# Antibody Recognition of a Bacteriohemerythrin Surface: A Case Study in Side-Chain Replacement

The target is bacteriohemerythrin from Motiliproteus, and its sequence, which may be one domain of the protein, is: MSRYLWRDEYAMGDAEVDAQHRKLFALLDQLYEAVCVGEGQDAVGGVLEELLAYTREHFHQEEVVMREIQYPGLEQHQREHEKLMAEVRHQLETFRRGERIVSIELLEFMNNWLGNHILKSDRLVSDFISGRG

The starting design is an antibody Fv, with heavy and light chains each numbered sequentially from their first residue: VH: EVQLQQSGAELVKPGSSVKISCKTSGDSLRNYGFNWVKQSHGKSLEWIGNIVPVFDMIRYNQKFKGKATLTVDKSSSTAYIQLNSLTSEDSAVYYCARHELPGSPKQSKLRLYWGQGTTLTVSS VL: DIVMTQSPASLSASVGDTVTITCRASEFISYYLTWYQQKQGGSPQLLVYAASKLADAVPSRFSGSGSGTQFSLKINRLQPEDFGTYYCQHRSYKSGAFGGGTKLEIK

This is the structural model for those sequences.
Amino acid sequence: MSRYLWRDEYAMGDAEVDAQHRKLFALLDQLYEAVCVGEGQDAVGGVLEELLAYTREHFHQEEVVMREIQYPGLEQHQREHEKLMAEVRHQLETFRRGERIVSIELLEFMNNWLGNHILKSDRLVSDFISGRG
Amino acid sequence: EVQLQQSGAELVKPGSSVKISCKTSGDSLRNYGFNWVKQSHGKSLEWIGNIVPVFDMIRYNQKFKGKATLTVDKSSSTAYIQLNSLTSEDSAVYYCARHELPGSPKQSKLRLYWGQGTTLTVSS
Amino acid sequence: DIVMTQSPASLSASVGDTVTITCRASEFISYYLTWYQQKQGGSPQLLVYAASKLADAVPSRFSGSGSGTQFSLKINRLQPEDFGTYYCQHRSYKSGAFGGGTKLEIK
Repeated sequence: MSRYLWRDEYAMGDAEVDAQHRKLFALLDQLYEAVCVGEGQDAVGGVLEELLAYTREHFHQEEVVMREIQYPGLEQHQREHEKLMAEVRHQLETFRRGERIVSIELLEFMNNWLGNHILKSDRLVSDFISGRG
Repeated sequence: EVQLQQSGAELVKPGSSVKISCKTSGDSLRNYGFNWVKQSHGKSLEWIGNIVPVFDMIRYNQKFKGKATLTVDKSSSTAYIQLNSLTSEDSAVYYCARHELPGSPKQSKLRLYWGQGTTLTVSS
Repeated sequence: DIVMTQSPASLSASVGDTVTITCRASEFISYYLTWYQQKQGGSPQLLVYAASKLADAVPSRFSGSGSGTQFSLKINRLQPEDFGTYYCQHRSYKSGAFGGGTKLEIK
């Protein structure tokens, strides 16, 4: 049973964007699964690295779109992306040093961050595109 | 050293319920998952279900849904299985097995320990 | 539901022999396969996890192999203390299915 699920309210109406958001939640759920089994400690690190890499790529693509449409909130949106990436990188570094287990707090943080970012910051971009016309 | 202490043998009547405990020494339950396993006399091991307290995750083998209820008590570092509506077919040894949730790449080995088992006899 | 099929059900061998026990999964399970030894009167004990990794204090004469749906446990230079029953298990947060077991008797 999956714990971290795509929700219909996250849909932005763009097929590629929605697919990327679905993939982010799928990777988060994979991380949850690896943690629960307890056999895949190497796999936990690997899934976390894959999540980081995919998140970076996704944010880059969003920012390219925002530049192309001259979205006035680009700088603020980029700061949100940079904040998450720094936190995920920090968690990966502490995991690699053996200082921290992957915890429910991290998983809940990431799930809440992704949902809020989609519903608020990404929605504003979608609204701008629609209003523009 | 990790020690899982299960509660003692039970002799009970059909139709009753029983609750078997599995107490672990040491750390908070947040770092562990627990599996429960049934072994009837002369038979293979049957997986009943698992519980991962930190995630509030409980999964049951379909065969044991309605028969077994898995819980934990964080204050006493104890996992429990409750078996309801007992019949002679529930007579078995019941094991708990505790595994550590992953911490880091340096701690890549699986640390999995079994309790000593609890014999349940359901007799009229 | 994932079904684990273990063979043989029983096996007799002499001290010094090499034996192989197999376990097949009804669907792809990658490397998530665990082996246990249960001596008479005791609890199961972890031997091998992630298909091929030895647990602590397990002698190197034990080895696990396989991936996907087919897995093996090999015991080289069989010793008297290896008598008992061996089980495979697929472990995931969704499933903990066991094989039927292999009873190893020393001639």

Every structure and every outcome described here is computed, not measured, so whether any of these designs really binds is unknown.

## 1. Heavy-chain K109Y

The first mutant carries one replacement in the third heavy-chain loop, CDR-H3, where Lys109 gives way to tyrosine. In the starting design, Lys109 has no lasting contact with the target. The mutant is inferior by the score, and the starting design remains the best design so far. The model does not place Tyr109 reliably, so the contacts offer no explanation. What was exchanged is a flexible positive charge for a bulky aromatic ring.

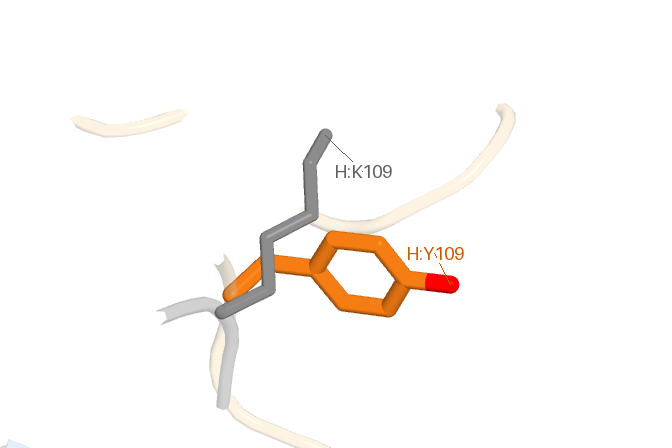
Close-up of heavy-chain K109Y laid onto the earlier design's pose, old side chain gray and new one orange; target residues are blue in these views, but none lies close enough to be drawn here. Dashes in these pictures mark polar contacts in a single prediction; the text goes by what most predictions agree on, which may be fewer bonds.

## 2. Heavy-chain L110H

Next to that position, still in CDR-H3, Leu110 rests against the target's Gly38. Here it is replaced by histidine. By the score this mutant is also inferior, and it is not carried forward. His110 has no dependable position in the model. A likely reason is that histidine, being more polar, replaces the leucine's hydrophobic contact poorly.

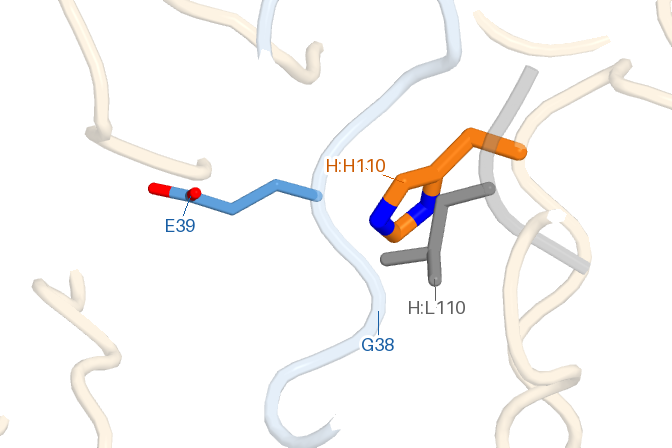
Close-up of heavy-chain L110H, with the target's Gly38 and Glu39.

## 3. Heavy-chain Q107D

Gln107, also in CDR-H3, just grazes the target's Gln41. The replacement is aspartate, which is shorter and negatively charged. The score puts this mutant level with the best design so far, which stays unchanged. Asp107 grazes Gln41 much as glutamine did. With so slight a contact before and after, there is probably little for the replacement to gain or lose.

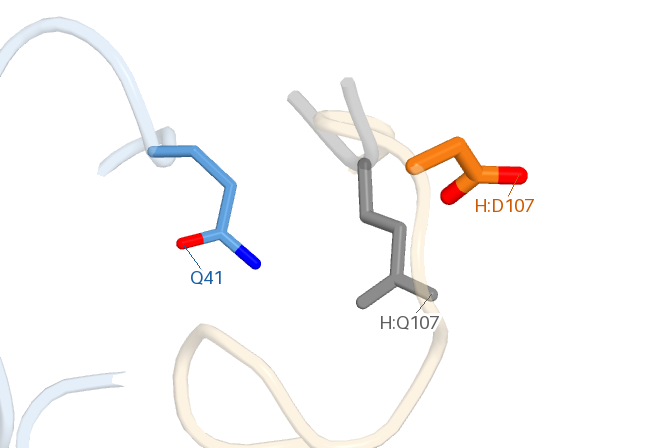
Close-up of heavy-chain Q107D, with the target's Gln41.

## 4. Heavy-chain S104T

Ser104 sits near the middle of CDR-H3 and lightly touches the target's Gln41, Phe95 and Gly98. Threonine keeps the hydroxyl group and adds a methyl group. Neither superior nor inferior by the score, the mutant leaves the best design so far in place. Thr104 now only brushes the target's Ile101, and heavy-chain Val52 loses its contact with Cys36. The similarity of the two side chains fits the unchanged result.

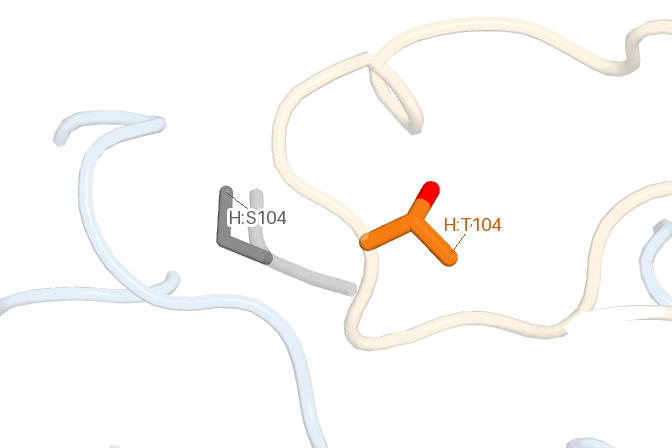
Close-up of heavy-chain S104T, with the old binder laid onto the new pose and no target residue close enough to be drawn.

## 5. Heavy-chain L110V with light-chain Y32S, R91V and Y93P

Four replacements come together. Heavy-chain Leu110, against the target's Gly38, becomes valine. In the first light-chain loop, CDR-L1, Tyr32 grazes Glu39 and becomes serine. In CDR-L3, Arg91 becomes valine and Tyr93 becomes proline. Arg91 hydrogen-bonds to the backbone of Val37 and forms a salt bridge with Glu39, while Tyr93 both hydrogen-bonds to Glu33 and rests against it.

This mutant is inferior by the score and is set aside. None of the four new side chains is placed with confidence. Valine cannot replace arginine's charge opposite Glu39, which may contribute, but the four effects cannot be separated.

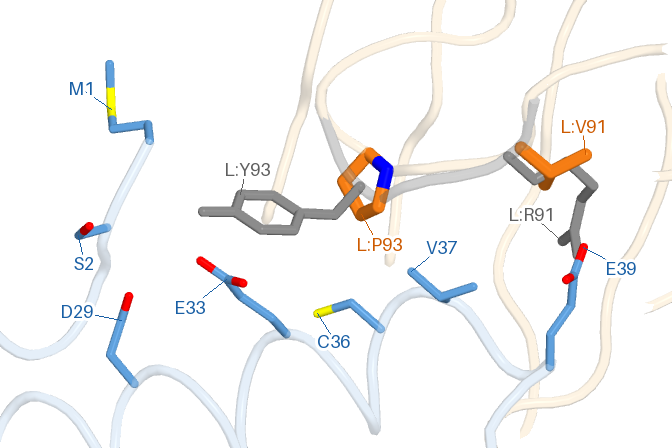
Close-up of light-chain Y93P and R91V laid onto the earlier design's pose, with target residues including Glu33, Val37 and Glu39.

## 6. Light-chain T34W, A50P, K53Y and Y93R

All four replacements in this mutant are in the light chain. Thr34 in CDR-L1, which has no lasting target contact, becomes tryptophan. In CDR-L2, Ala50, which grazes Glu39, becomes proline, and Lys53, in a salt bridge with Asp42, becomes tyrosine. Tyr93 in CDR-L3, with its hydrogen bond to Glu33, becomes arginine.

The score again ranks the mutant as inferior, so the best design so far does not change. No new side chain settles into a trustworthy position. Losing the positive charge of Lys53 near Asp42 could matter, but nothing here isolates it from the other three replacements.

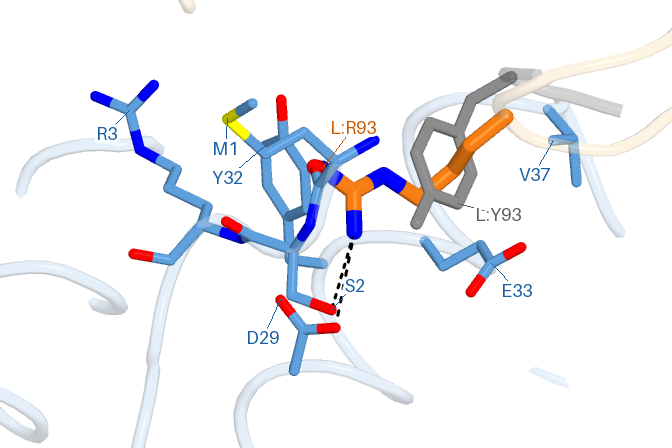
Close-up of light-chain Y93R, with target residues including Asp29, Tyr32 and Glu33.

## 7. Heavy-chain N31D and V52L with light-chain S30R and Y93V

Heavy-chain Asn31, in CDR-H1, grazes the target's Ile101 and becomes aspartate. Val52, in CDR-H2, rests against Cys36 and becomes leucine. In the light chain, Ser30 of CDR-L1 has no lasting contact and becomes arginine, while Tyr93, bound to Glu33, becomes valine.

Taken together, these replacements make no real difference by the score, and none is kept. Leu52 retains the contact with Cys36, Arg30 only grazes the target's Gln30, and Asp31 touches nothing for long. Val93 rests against Tyr32, Glu33 and Cys36. Those hydrophobic contacts may offset the lost hydrogen bond to Glu33. The salt bridge between light-chain Lys53 and Asp42 also disappears.

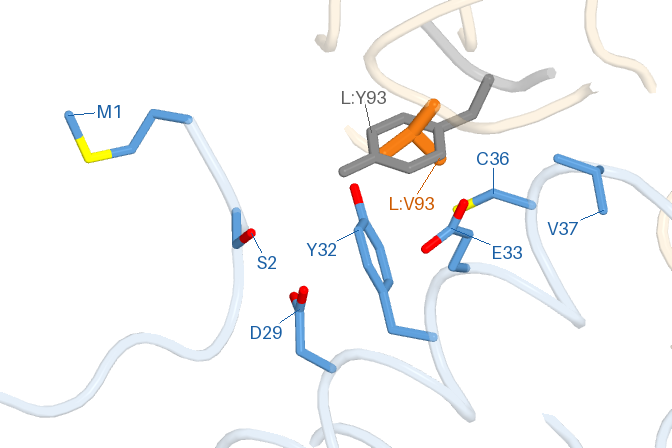
Close-up of light-chain Y93V, with target residues including Tyr32, Glu33 and Cys36.

## 8. Heavy-chain P102A

In CDR-H3, Pro102 lies against the target's Val35, Gly38 and Val44. Alanine takes its place. This mutant is superior by the score and becomes the best design so far, so P102A is carried forward.

Ala102 stays against Val35 and adds a hydrogen bond between its own backbone and that of Val35. Alanine constrains the backbone less than proline does, which may be what permits this pairing. Elsewhere, heavy-chain Met57 now meets Arg3 and light-chain Tyr32 meets Val37, while the salt bridge from light-chain Lys53 to Asp42 is absent.

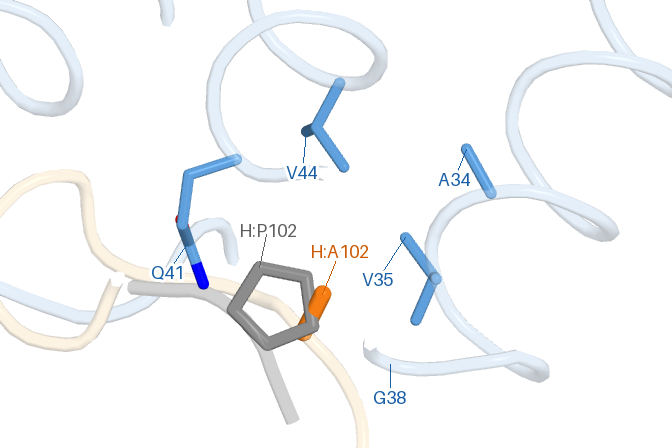
Close-up of heavy-chain P102A, with the target's Ala34, Val35, Gly38, Gln41 and Val44.

## 9. Light-chain Y31N

Tyr31 in CDR-L1 grazes the target's Ala43. Asparagine, smaller and not aromatic, replaces it. By the score the result is superior to the best design so far, and Y31N joins P102A in the design carried forward.

Asn31 itself makes no lasting contact. The gains lie elsewhere: the side chain of heavy-chain Gln107 hydrogen-bonds to the backbone of Gly38, and light-chain Ser92 hydrogen-bonds to Glu33. Removing a bulky ring may let neighboring parts settle better, though the contacts do not prove it.

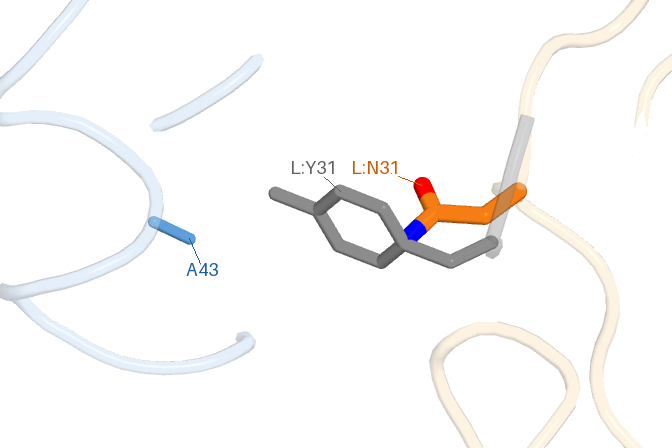
Close-up of light-chain Y31N, with the target's Ala43.

## 10. Heavy-chain G103I

Gly103, next to Ala102 in CDR-H3, lightly touches the target's Gln41 and Val102. It is replaced by isoleucine. The mutant scores about the same as the best design so far, which is retained without this replacement. Ile103 does find a partner, resting against the target's Ile104. The match of two hydrophobic side chains is sensible, yet on its own it appears to add little to the predicted binding.

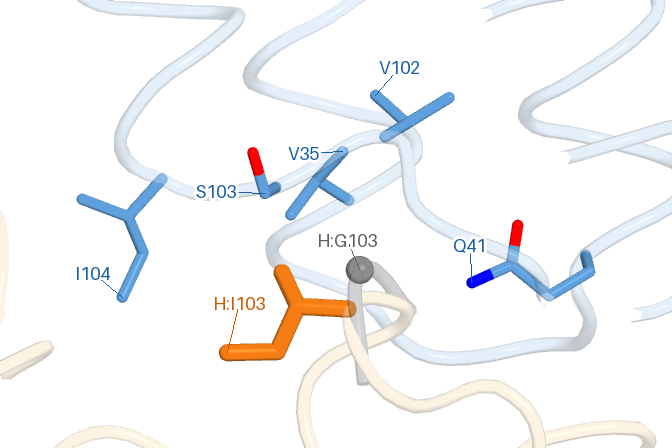
Close-up of heavy-chain G103I, with target residues including Gln41, Val102 and Ile104.

## 11. Heavy-chain E100P

Near the start of CDR-H3, Glu100 barely reaches the target's Gly38. The replacement is proline. This mutant is far inferior by the score, and the best design so far stands.

Pro100 grazes Gly38 just as glutamate did, so the direct contact does not explain the drop. The losses are at a distance: the Gln107 hydrogen bond to the backbone of Gly38, the Ser92 hydrogen bond to Glu33, and the contact of light-chain Tyr32 with Glu33. New contacts from heavy-chain Arg30 to Glu108 and Leu101 to Ile104 do not compensate. Proline's rigid backbone probably disturbs the loop.

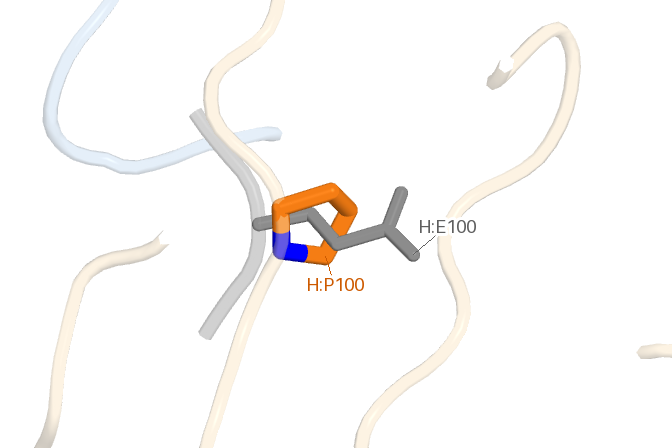
Close-up of heavy-chain E100P, with no target residue close enough to be drawn.

## 12. Heavy-chain F55S and S104R with light-chain S92H and K94H

Heavy-chain Phe55, in CDR-H2, rests against the target's Tyr32, Val35, Cys36, Ile104 and Leu107, and becomes serine. Ser104, which grazes Gln41 and Arg100, becomes arginine. In light-chain CDR-L3, Ser92 hydrogen-bonds to Glu33 and Lys94 forms a salt bridge with Asp29; both become histidine.

By the score, this mutant is far inferior and is discarded. None of the new residues has a reliable position. Small, polar serine cannot fill the place of an aromatic ring among hydrophobic neighbors, a likely part of the loss, but the other three replacements may share in it.

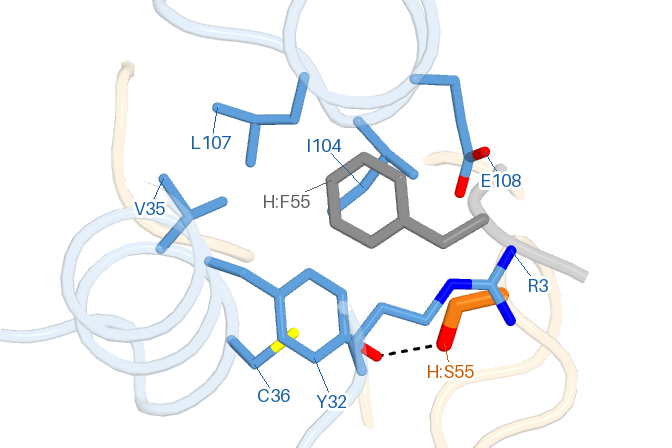
Close-up of heavy-chain F55S, with target residues including Tyr32, Val35, Cys36, Ile104 and Leu107.

## 13. Heavy-chain M57I, R59W and G103I with light-chain Y32R

Met57, in CDR-H2, rests against the target's Tyr4 and Tyr32 and becomes isoleucine. Nearby Arg59, without lasting contact, becomes tryptophan. Gly103, grazing Gln41 and Val102, again becomes isoleucine. Light-chain Tyr32, against Glu33 and Val37, becomes arginine.

The combination is superior by the score, so all four replacements are carried forward in the new best design so far. Arg32 keeps both contacts and adds a salt bridge with Glu33, a natural pairing of opposite charges. Ile103 meets Ile104, Ile57 only grazes Arg3 and Cys36, and Trp59 has no lasting contact. The new salt bridge may help, but the gain belongs to the group; G103I alone left the score level in the earlier background.

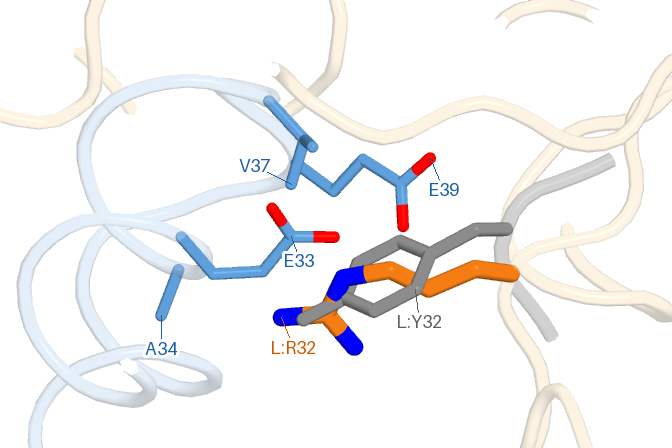
Close-up of light-chain Y32R, with the target's Glu33, Ala34, Val37 and Glu39.

## 14. Light-chain A50L

Ala50 in CDR-L2 grazes the target's Glu39, and leucine replaces it. The mutant proves inferior by the score and is not kept. Leu50 makes fuller contact with Glu39, but a larger hydrophobic side chain is probably a poor partner for a charged one.

Heavy-chain contacts also rearrange. Ala102 loses its backbone hydrogen bond to Gln41, Pro105 trades Ile101 for Glu99 and Arg100, and Gln107 no longer rests against Gly38, though Leu110 does.

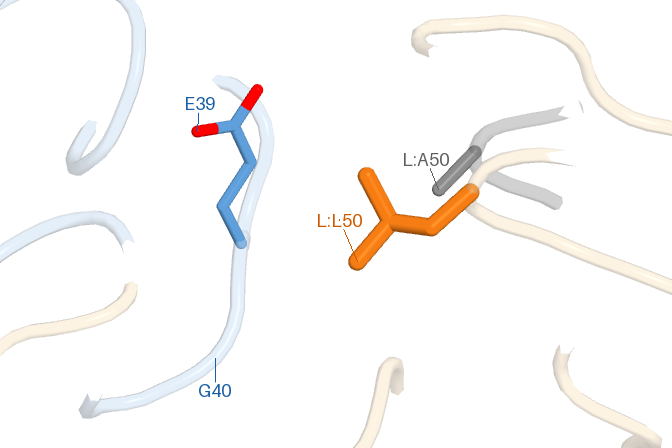
Close-up of light-chain A50L, with the target's Glu39 and Gly40.

## 15. Heavy-chain S104G with light-chain A50G, R91G and S92R

Heavy-chain Ser104, which grazes Gln41 and Ile101, becomes glycine. In the light chain, Ala50, at the edge of Glu39, becomes glycine; Arg91, bound to the Val37 backbone and to Glu39, also becomes glycine; and Ser92, hydrogen-bonded to Glu33, becomes arginine.

The score places this mutant as inferior, leaving the best design so far intact. Arg92 forms a salt bridge with Glu33, and Arg32 gains one with Glu39, yet Gly91 only grazes Val37. Heavy-chain Phe55 loses Val35, Pro105 loses Ile101, and Gln107 loses its hydrogen bond to the backbone of Gly38, while Trp59 gains Cys36. New charge pairs evidently do not make up for the combined losses.

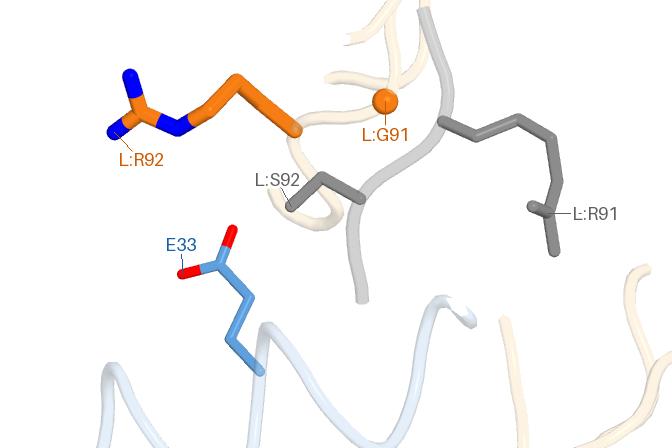
Close-up of light-chain S92R and R91G, with the old binder laid onto the new pose and the target's Glu33.

## 16. Heavy-chain V54G

Val54 in CDR-H2 rests against the target's Ile104. Glycine removes its side chain. The mutant is on a par with the best design so far by the score, and valine stays. Gly54 merely grazes Ile104. Val52 loses Cys36 and Gln107 loses its packing against Gly38, while Pro105 gains Glu99 and light-chain Arg91 gains Val37. These exchanges may balance out, with Val54 contributing little by itself.

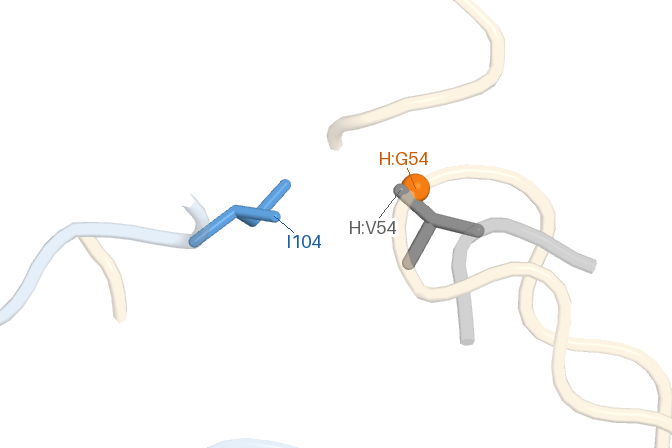
Close-up of heavy-chain V54G, with the target's Ile104.

## 17. Heavy-chain Q107R with light-chain Y49E, R91G and K94S

Heavy-chain Gln107 now has a fuller role: its side chain hydrogen-bonds to the backbones of Gly38 and Gly40, and its backbone pairs with that of Gln41. It becomes arginine. Light-chain Tyr49, a framework residue against Glu39, becomes glutamate. Arg91, with its salt bridge to Glu39, becomes glycine, and Lys94, paired with Asp29, becomes serine.

This mutant is inferior by the score, and its replacements are dropped. The binder shifts on the target, and none of the four new residues keeps a lasting contact. Two positive charges facing acidic residues are gone and a negative one is added near Glu39, a plausible cause, though not a separable one.

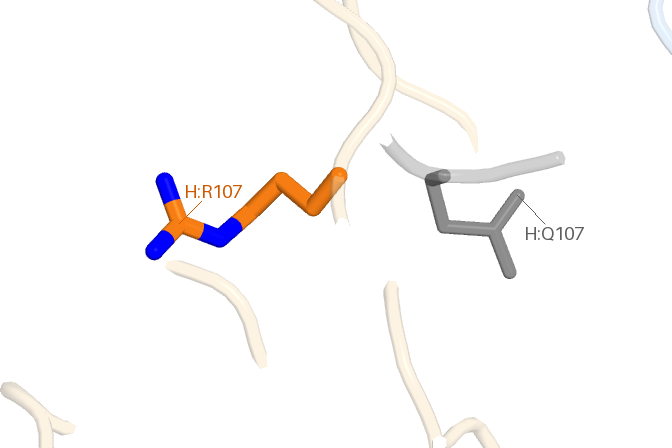
Close-up of heavy-chain Q107R, with the old binder laid onto the new pose and no target residue close enough to be drawn.

## The final design

The overall best is the mutant from trial 13. It carries heavy-chain M57I, R59W, P102A and G103I and light-chain Y31N and Y32R, and is far superior to the starting design by the score. Its modelled interface is held with moderate confidence.

Final design, heavy and light chains: VH: EVQLQQSGAELVKPGSSVKISCKTSGDSLRNYGFNWVKQSHGKSLEWIGNIVPVFDIIWYNQKFKGKATLTVDKSSSTAYIQLNSLTSEDSAVYYCARHELAISPKQSKLRLYWGQGTTLTVSS VL: DIVMTQSPASLSASVGDTVTITCRASEFISNRLTWYQQKQGGSPQLLVYAASKLADAVPSRFSGSGSGTQFSLKINRLQPEDFGTYYCQHRSYKSGAFGGGTKLEIK

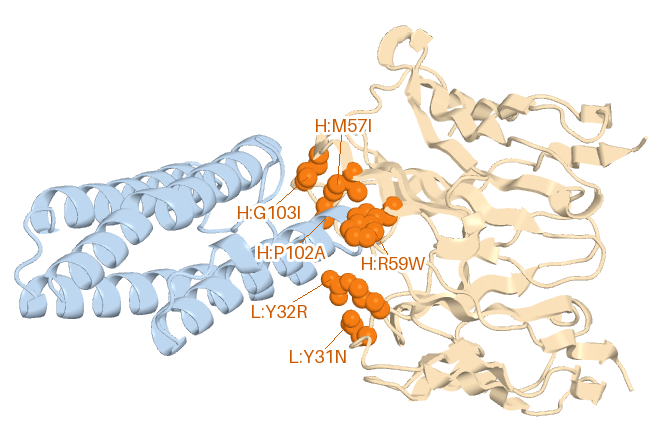
The whole final complex, with the target pale blue, the binder pale orange, and the side chains that differ from the start shown as orange spheres.

## What this target wants from a binder

The predictions favor a binder that joins a hydrophobic heavy-chain surface to a positively charged light-chain edge. On the heavy chain, Phe55 sits among Tyr32, Val35, Cys36, Ile104 and Leu107, and a large aromatic side chain suits that place, although its loss was tested only alongside others. Val54 appears dispensable. In CDR-H3, alanine is favored over proline at 102, leucine over histidine at 110, and glutamate over proline at 100. Gln107 tolerates aspartate while its contact is slight; once it hydrogen-bonds to the target, keeping glutamine looks prudent.

On the light chain, the target's Asp29, Glu33 and Glu39 call for positive or hydrogen-bonding partners. Arg91 and Lys94 fit this need, and every mutant that loses either is inferior, but always in company. Arg32 and Ser92 suit Glu33, with the same caution. The salt bridge from Lys53 to Asp42 seems less important, since it vanishes in one mutant that holds level and another that improves. Position 50 favors small alanine over leucine, and position 31 favors asparagine over tyrosine.

What to avoid, on these predictions, is proline at heavy-chain position 100, added bulk at light-chain position 50, and the removal of several light-chain contacts at once. A new contact is not in itself a gain: Ile103 and Leu50 both acquire one, and neither is superior when tried alone.